# Reading a minibinder's interface with a GIY-YIG protein

The starting design is a 78-residue minibinder that lays two helices against its target, a GIY-YIG domain-containing protein from Pseudomonadota.

Target: MKQWYFYILENNGCTYAGVSPEPYRRLRQHNQEIKGGAKYTTSKSPEWRHLCIVEGFRTKIEAMQFEWAVKHAPPRNVGGIISRIRKMYTVCCREKWTSKAPLAREVPLTIHWHLPIADHPVNTLPSYVNEQVTRH

Starting design: SLRDELDELYMEIMDRIHELFDRMYNELRGRFAEAVSRSGDESERLLEIFDEGFEAKKEDVFEGFFALMQSIEEAAAQ

The predicted pose of the binder on its target:
């Protein structure tokens, strides 16, 4: 059974969030190195890079529920790197990500940060959500 | 494999559903804002009701799609 990941991409201050079983291959699609990128990401220059990759989902459905929750977390119409990170943290703190998602505490997550950010938002994550910096 | 093809399809469908809802929101909210513009102070409240209702329906559709995907996965696994 494949692992599924949630990821956030960054490109010149713009962000894009998605899910994939192969986030590095998916990044190549978004950067137009291979076909299959999203309309939004292919409308921008091919400079997308991972801001973070999140693991711990037990099913593709759970990853997609998390993605939906992050993309639709309030406040509406507030974008950018800092806002996207805050929205992800807010979702991580919910009892359930969506109305039909499992209890978040039953799905421990690890956030792997790939890109250091000035003014990274402060967080108070639940004990079952961990953060790590990815080495190269 | 069938599993790999389904996974690619799910990712494409997710992207398309997000894009569809973004287009629908932009068009419908604009039309609704114009329709309620003569309501003065109530127009802001009516727009809030629209935004909240739109988000609720969007969540229902995504959860429905997740249920459909689960059904497809179960059928494919047997």
């Amino acid at each position: 059974m494949k692992q599924w990941y949630f990821y956030i991409l960054e490109n010149n201050g713009c962000t894009y969030a998605g899910v994939s079983p192969e986030p590095y291959r998916r990044l190549r699609q978004h950067n137009q190195e291979i076909k299959g990128g999203a309309k939004y990401t292919t409308s921008k220059s091919p400079e997308w890079r991972h801001l973070c990759i999140v693991e711990g989902f037990r099913t593709k459905i759970e990853a997609m529920q998390f993605e939906w929750a992050v993309k639709h977390a309030p406040p509406r119409n507030v974008g950018g790197i800092i806002s996207r990170i805050r929205k992800m943290y807010t979702v991580c703190c919910r009892e359930k990500w969506t109305s039909k998602a499992p209890l978040a505490r039953e799905v421990p997550l690890t956030i792997h940060w790939h890109l250091p950010i000035a003014d990274h938002p402060v967080n108070t994550l639940p004990s079952y959500v961990n953060e790590q910096v990815t080495r190269h | 494999s069938l599993r790999d093809e389904l996974d690619e399809l799910y990712m494409e469908i997710m992207d398309r559903i997000h894009e569809l809802f973004d287009r629908m929101y932009n068009e419908l909210r604009g039309r609704f804002a114009e329709a309620v513009s003569r309501s003065g102070d109530e127009s802001e409240r009516l727009l809030e009701i629209f935004d909240e209702g739109f988000e609720a329906k969007k969540e229902d559709v995504f959860e429905g799609f997740f249920a459909l995907m689960q059904s497809i996965e179960e059928a494919a696994a047997q």

The binder's first helix runs from the target's K2 and W4, past M64, to K71 and R76. The second returns alongside it, covering the target's W68, M64 and I61 and hydrogen-bonding to a loop at T98 and S99. Salt bridges flank this largely hydrophobic centre.

All structures and outcomes here are computed rather than measured, with each variant judged by a structure prediction model's score for its interface. Every variant is built on the best design so far, called the working design, and compared with it. Substitutions always refer to the binder.

## 1. M14Y

Binder M14, on the first helix, rests against the target's M64. With tyrosine in its place, the modelled interface deteriorates. No reliable bound arrangement emerges, so there are no new contacts to explain the result. Methionine stays.

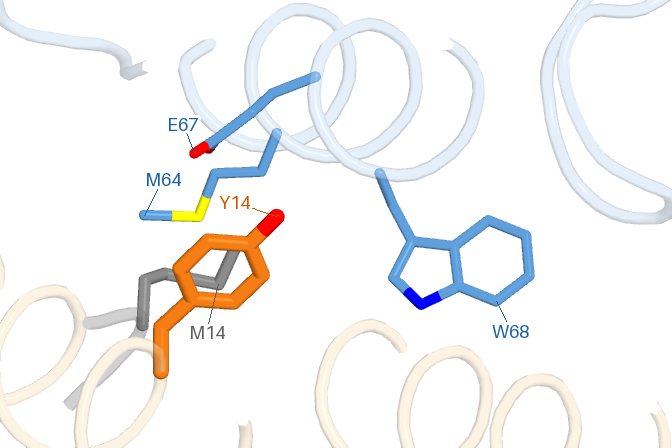
M14Y near target M64, E67 and W68, with the old side chain in gray, the new one in orange and target residues in blue. Dashes in these pictures mark polar contacts in a single prediction; the discussion ignores those that don't recur across predictions.

## 2. F21Q

Further along the first helix, F21 makes no consistent contact with the target. The glutamine variant is superior by the score and becomes the working design. Q21 only grazes target W68 and H72. A polar side chain may suit this edge better than a large hydrophobic ring, though such faint contacts explain little.

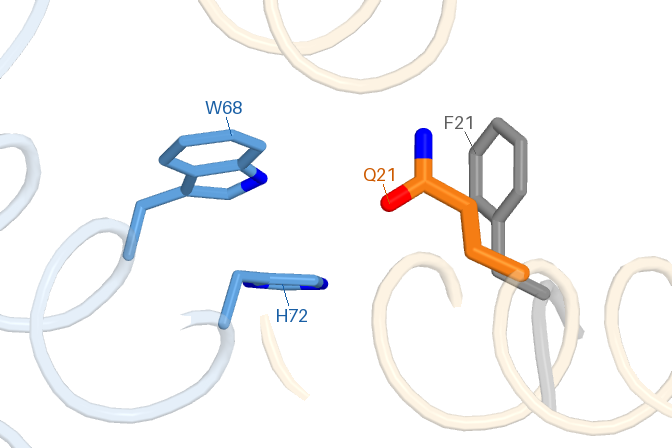
F21Q beside target W68 and H72.

## 3. E59R + F62D

On the second helix, E59 and F62 both lie against target W68, and E59 also hydrogen-bonds to target S99. With arginine and aspartate in their places, the modelled interface deteriorates sharply, and the pair is dropped. The model cannot place this binder with confidence. Putting a charge against the tryptophan may be costly, but the two effects cannot be separated.

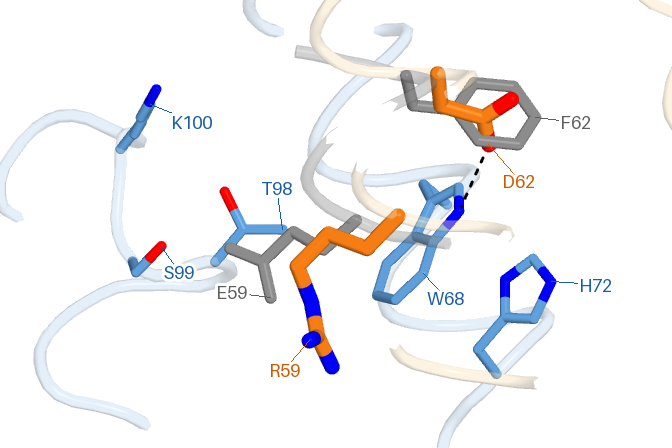
E59R + F62D among target W68, H72, T98, S99 and K100.

## 4. R3E + E55N

Binder R3 sits near another positive charge, target K60, while binder E55 forms a salt bridge with target R76. The modelled interface improves with this pair, and both substitutions carry forward. E3 now rests against target K2, and N55 hydrogen-bonds to R76. Relief of charge repulsion is a plausible reason, although either substitution could be responsible.

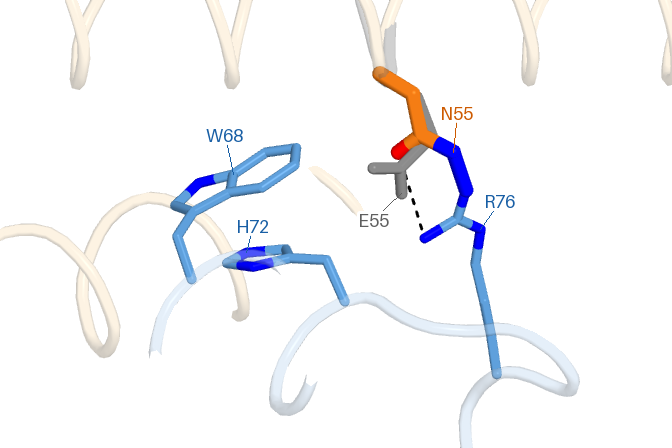
E55N near target W68, H72 and R76.

## 5. E59W + F62R

Binder E59 touches target W68 and T98 and hydrogen-bonds to S99, while binder F62 leans on W68. The variant with tryptophan and arginine here is far inferior by the score and is set aside.

Both new residues still reach W68, but the bonds to S99 disappear, as do those from binder N55 to target R76 and binder E63 to target Q65. Lost hydrogen bonds and a charge in a hydrophobic spot may both contribute.

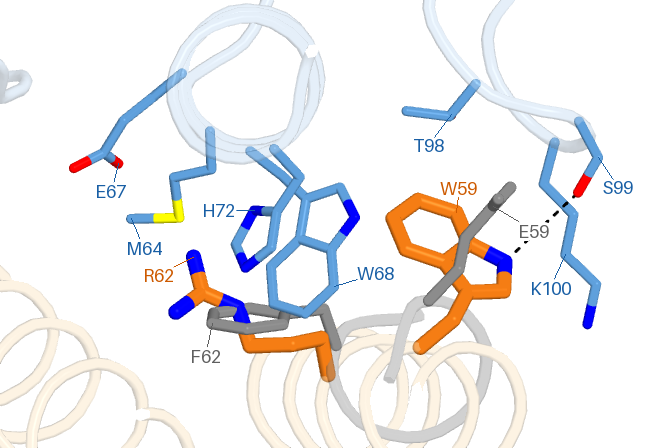
E59W + F62R around target W68, H72 and the loop from T98 to K100.

## 6. H18M + F65L

Binder H18 lies against target W68 and K71, whereas binder F65 has no regular partner on the target. Methionine and leucine leave the score about level, so neither is kept. M18 touches the same two residues and L65 remains out of contact, suggesting that methionine can supply similar packing in this setting.

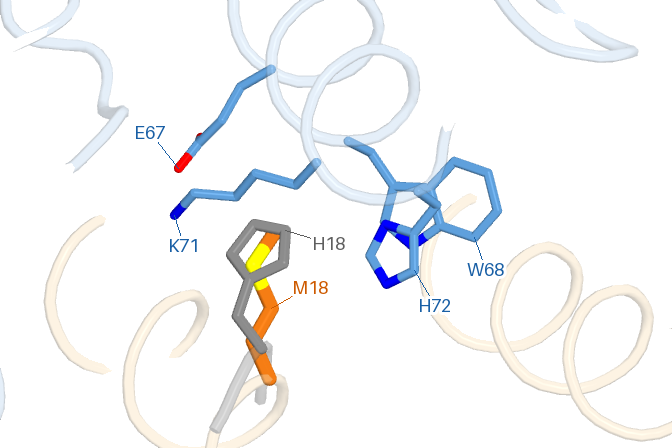
H18M beside target E67, W68, K71 and H72.

## 7. D51R

D51, on the second helix, just brushes target R76, and arginine reverses its charge. The variant is inferior by the score, so aspartate stays. R51 finds no lasting contact, and binder N55 loses its hydrogen bond to R76. Extra positive charge may make this region less welcoming to the target's arginine.

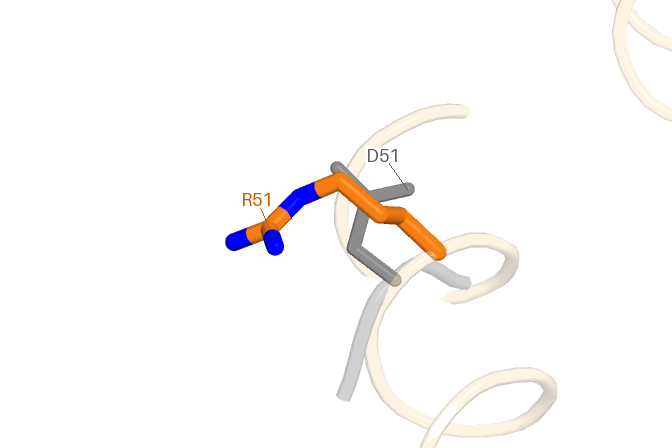
D51R, with no target residue near enough to be drawn.

## 8. M11I + M14W

Two first-helix methionines change: M11, which touches target W4, S20 and P21, and M14, which touches target M64. The score is essentially unchanged, and the working design stands.

I11 loses P21, while W14 keeps M64 and adds packing and a hydrogen bond with target E67. Elsewhere, binder E63 loses its bond to target T98, so gains and losses may cancel. Since tryptophan fits here, bulk alone seems unlikely to explain the earlier tyrosine result.

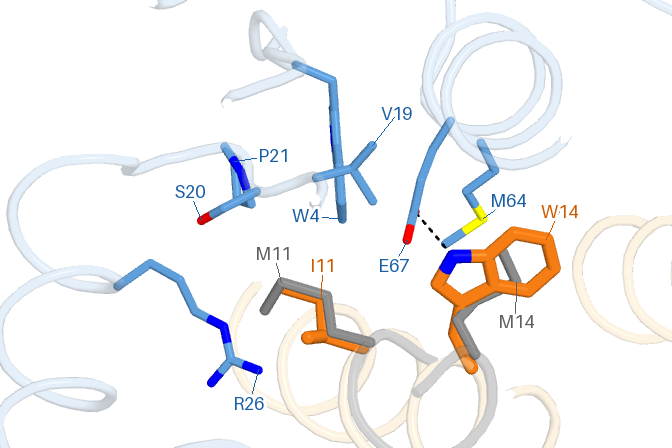
M11I + M14W with target W4, S20, P21, M64 and E67.

## 9. F62I

Binder F62, which lies against target W68, becomes the smaller, branched isoleucine. The modelled interface improves greatly, and F62I joins the working design.

I62 still touches W68, and the new contacts appear on the other helix. Binder H18 gains packing with target E67 and a hydrogen bond to H72, while binder Y10 meets target K60. A compact hydrophobic residue may let both helices settle more closely onto the target.

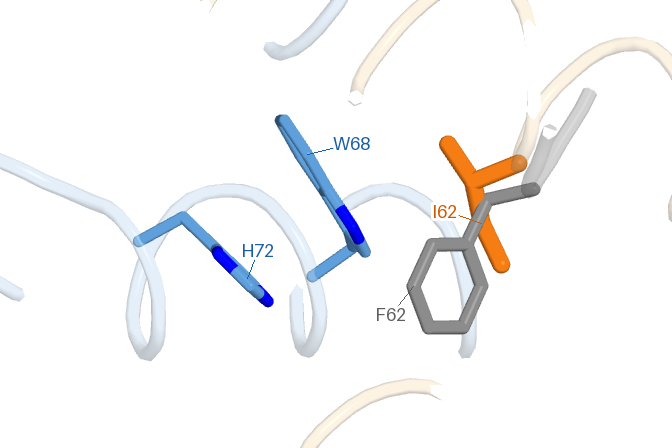
F62I next to target W68 and H72.

## 10. F66R

One turn along, binder F66 spans target I61, M64 and Q65. The arginine variant is far inferior by the score and is discarded. R66 keeps I61 and Q65 but loses M64, and binder H18 and Q21 lose hydrogen bonds to target H72 and W68, respectively. A flexible, charged side chain is probably a poor cover for this hydrophobic patch.

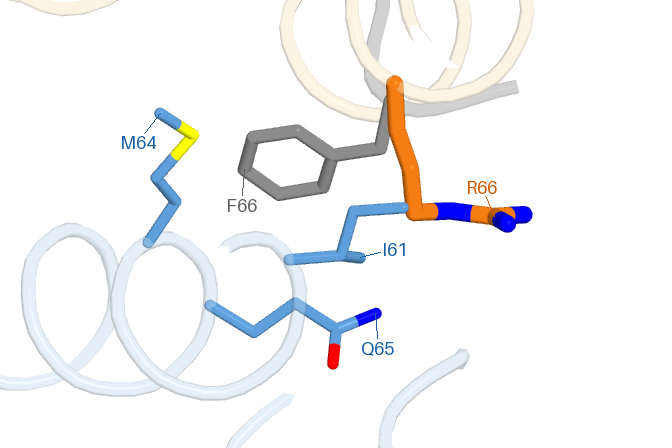
F66R over target I61, M64 and Q65.

## 11. H18Y + Q21T

Binder H18 now hydrogen-bonds to target E67 and H72, while binder Q21 bonds to target W68 and touches H72. With tyrosine and threonine, the modelled interface deteriorates, and neither is retained.

Y18 packs broadly and bonds to the backbone of W68, but lacks histidine's hydrogen bonds. The shorter T21 falls out of contact. The original pair probably matches the spacing of these polar partners better.

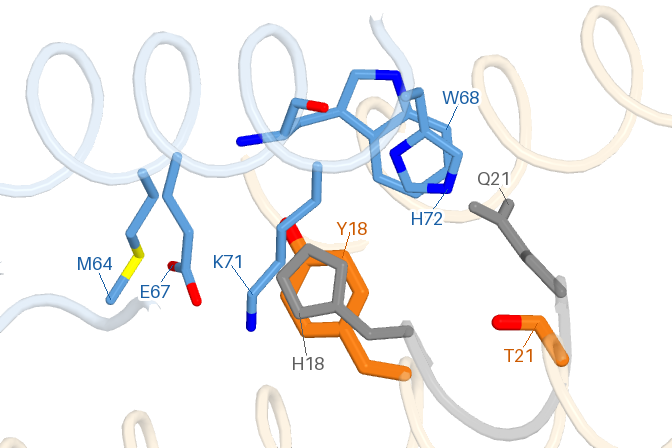
H18Y + Q21T near target E67, W68, K71 and H72.

## 12. D4E + E63P

Binder D4 forms a salt bridge with target K2, and binder E63 hydrogen-bonds to target Q65 and T98 while touching K100. This variant is markedly inferior by the score and goes no further.

E4 loses the salt bridge, and P63 keeps only the K100 contact. Proline cannot make glutamate's hydrogen bonds and tends to disrupt helices, which makes it a likely contributor, but D4E may share the blame.

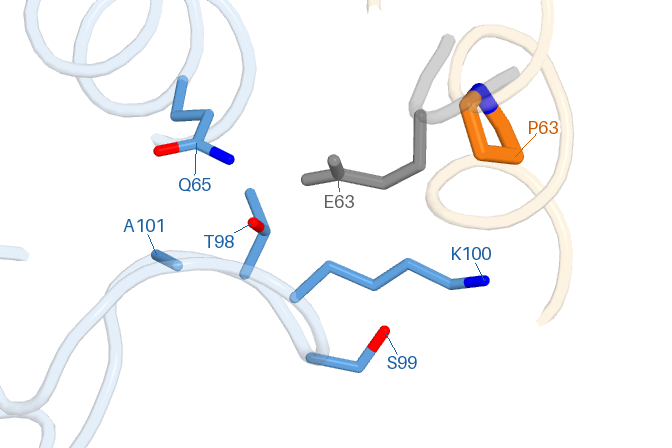
E63P beside target Q65 and the loop from T98 to A101.

## 13. E3D

Binder E3 rests against target K2, and aspartate offers the same charge on a shorter side chain. The variant is comparable by the score, so E3 stays. D3 hardly reaches K2, suggesting that close packing matters little at this position.

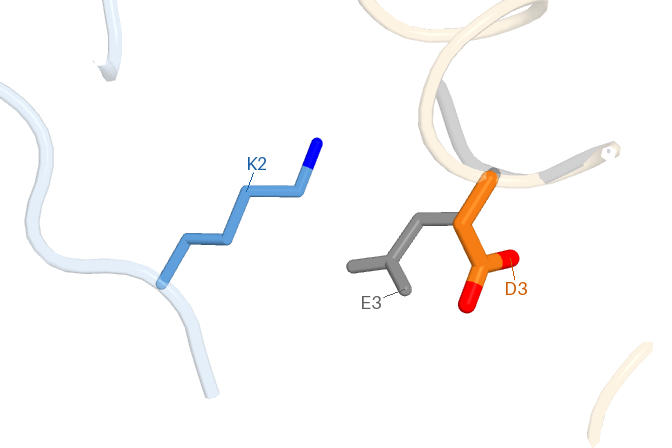
E3D near target K2.

## 14. E59H

Binder E59 touches target W68, T98 and S99, hydrogen-bonding to both the side chain and backbone of S99. With histidine, the modelled interface holds about steady, and the working design keeps glutamate. H59 reproduces all those contacts, so hydrogen bonding to the loop may matter more here than negative charge.

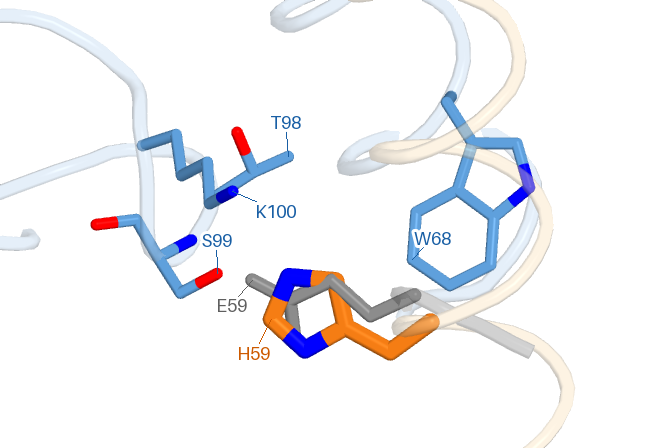
E59H with target W68, T98, S99 and K100.

## 15. E63I + F66I

Isoleucine replaces both binder E63, which bonds to target Q65 and T98, and binder F66, which covers target I61, M64 and Q65. The modelled interface deteriorates severely, and the pair is rejected.

I63 touches only target K100, and I66 only I61. Isoleucine has neither a polar tip nor phenylalanine's reach, so lost bonding and reduced coverage could both be at work.

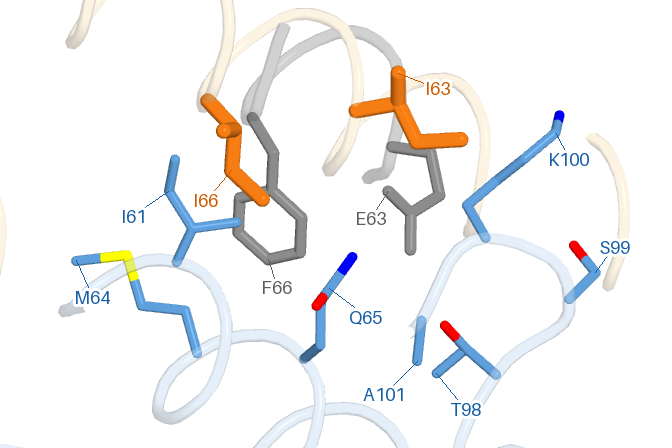
E63I + F66I facing target I61, M64, Q65, T98 and K100.

## 16. D7L

On the first helix, D7 forms salt bridges with target K2 and K60 and touches W4. The leucine variant is far inferior by the score, so D7 remains.

L7 lies against target W4 and P21, but both salt bridges are gone, and binder E3, Y10 and M11 lose contacts too. The aspartate appears to anchor this end of the helix between the lysines in a way that hydrophobic packing cannot replace.

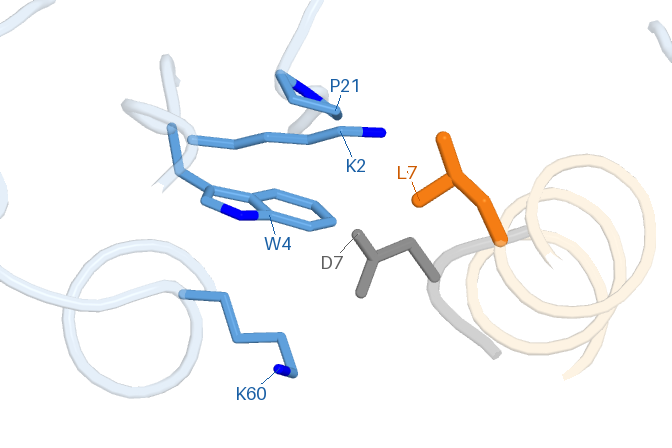
D7L among target K2, W4, P21 and K60.

## 17. M14K + N55L

Binder M14 rests on target M64, while binder N55 now only skims target W68. With lysine and leucine, the variant is superior by the score and becomes the working design.

K14 keeps M64 and adds packing and a salt bridge with target E67, and L55 settles against W68. Lysine plausibly suits its site by offering a hydrocarbon stem to M64 and a charged tip to E67. Either substitution may drive the gain, which comes despite binder E8 and D15 losing polar contacts with target R25 and Y16, respectively.

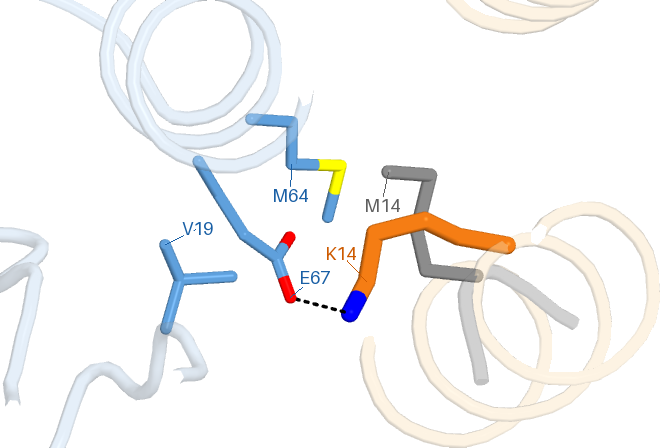
M14K beside target V19, M64 and E67.

## 18. K14G + H18Y

Binder K14 engages target M64 and E67, while binder H18 touches target E67, W68 and K71 and bonds to H72. With glycine and tyrosine, the modelled interface deteriorates steeply, and both are dropped.

G14 has no side chain to reach the target, and Y18 keeps the packing but loses the H72 bond. Those losses, perhaps compounded by glycine's tendency to loosen helices, are the likely cause.

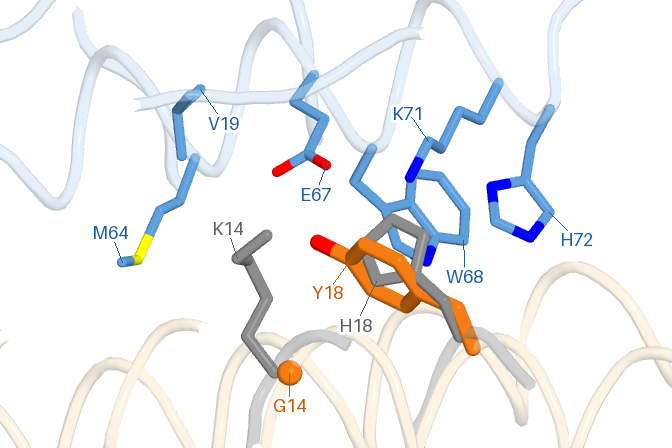
K14G + H18Y with target M64, E67, W68, K71 and H72.

## What this target wants from a binder

The best design is variant 17, which differs from the start by R3E + M14K + F21Q + E55L + F62I. It is far superior to the starting design by the score, and its interface is predicted with confidence.

Final design: SLEDELDELYMEIKDRIHELQDRMYNELRGRFAEAVSRSGDESERLLEIFDEGFLAKKEDVIEGFFALMQSIEEAAAQ

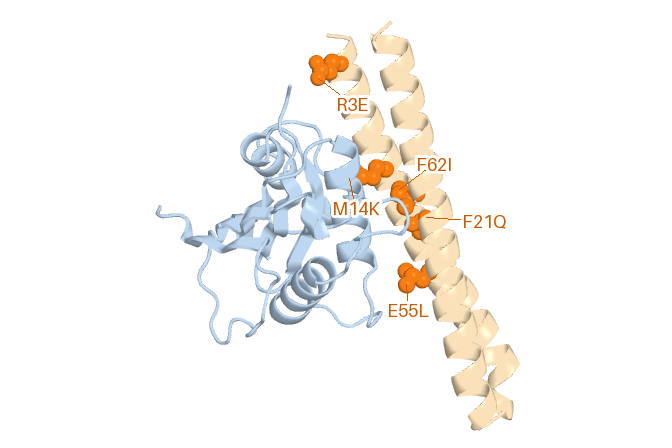
The final complex, with the target in pale blue, the binder in pale orange and side chains that differ from the start as orange spheres.

The predictions favor a hydrophobic centre with carefully matched shapes: compact isoleucine at binder position 62 against target W68, and phenylalanine at 66 across target I61, M64 and Q65. Leucine at 55 extends the cover on W68, though its benefit is seen only together with lysine at 14, which pairs with target E67.

Around that centre, they favor specific polar contacts. Binder D7 bridges target K2 and K60, binder E63 bonds to target Q65 and T98, and glutamate or histidine at 59 holds target S99. Binder H18 and Q21 add hydrogen bonds to target H72 and W68, while either acidic residue serves at position 3.

The predictions disfavor leucine at 7, tyrosine at 14 and arginine at 51 or 66. With less certainty, because they appear only in paired substitutions, they also argue against a charge at 62, arginine or tryptophan at 59, tyrosine at 18, isoleucine at 63 or 66, and helix-weakening glycine at 14 or proline at 63.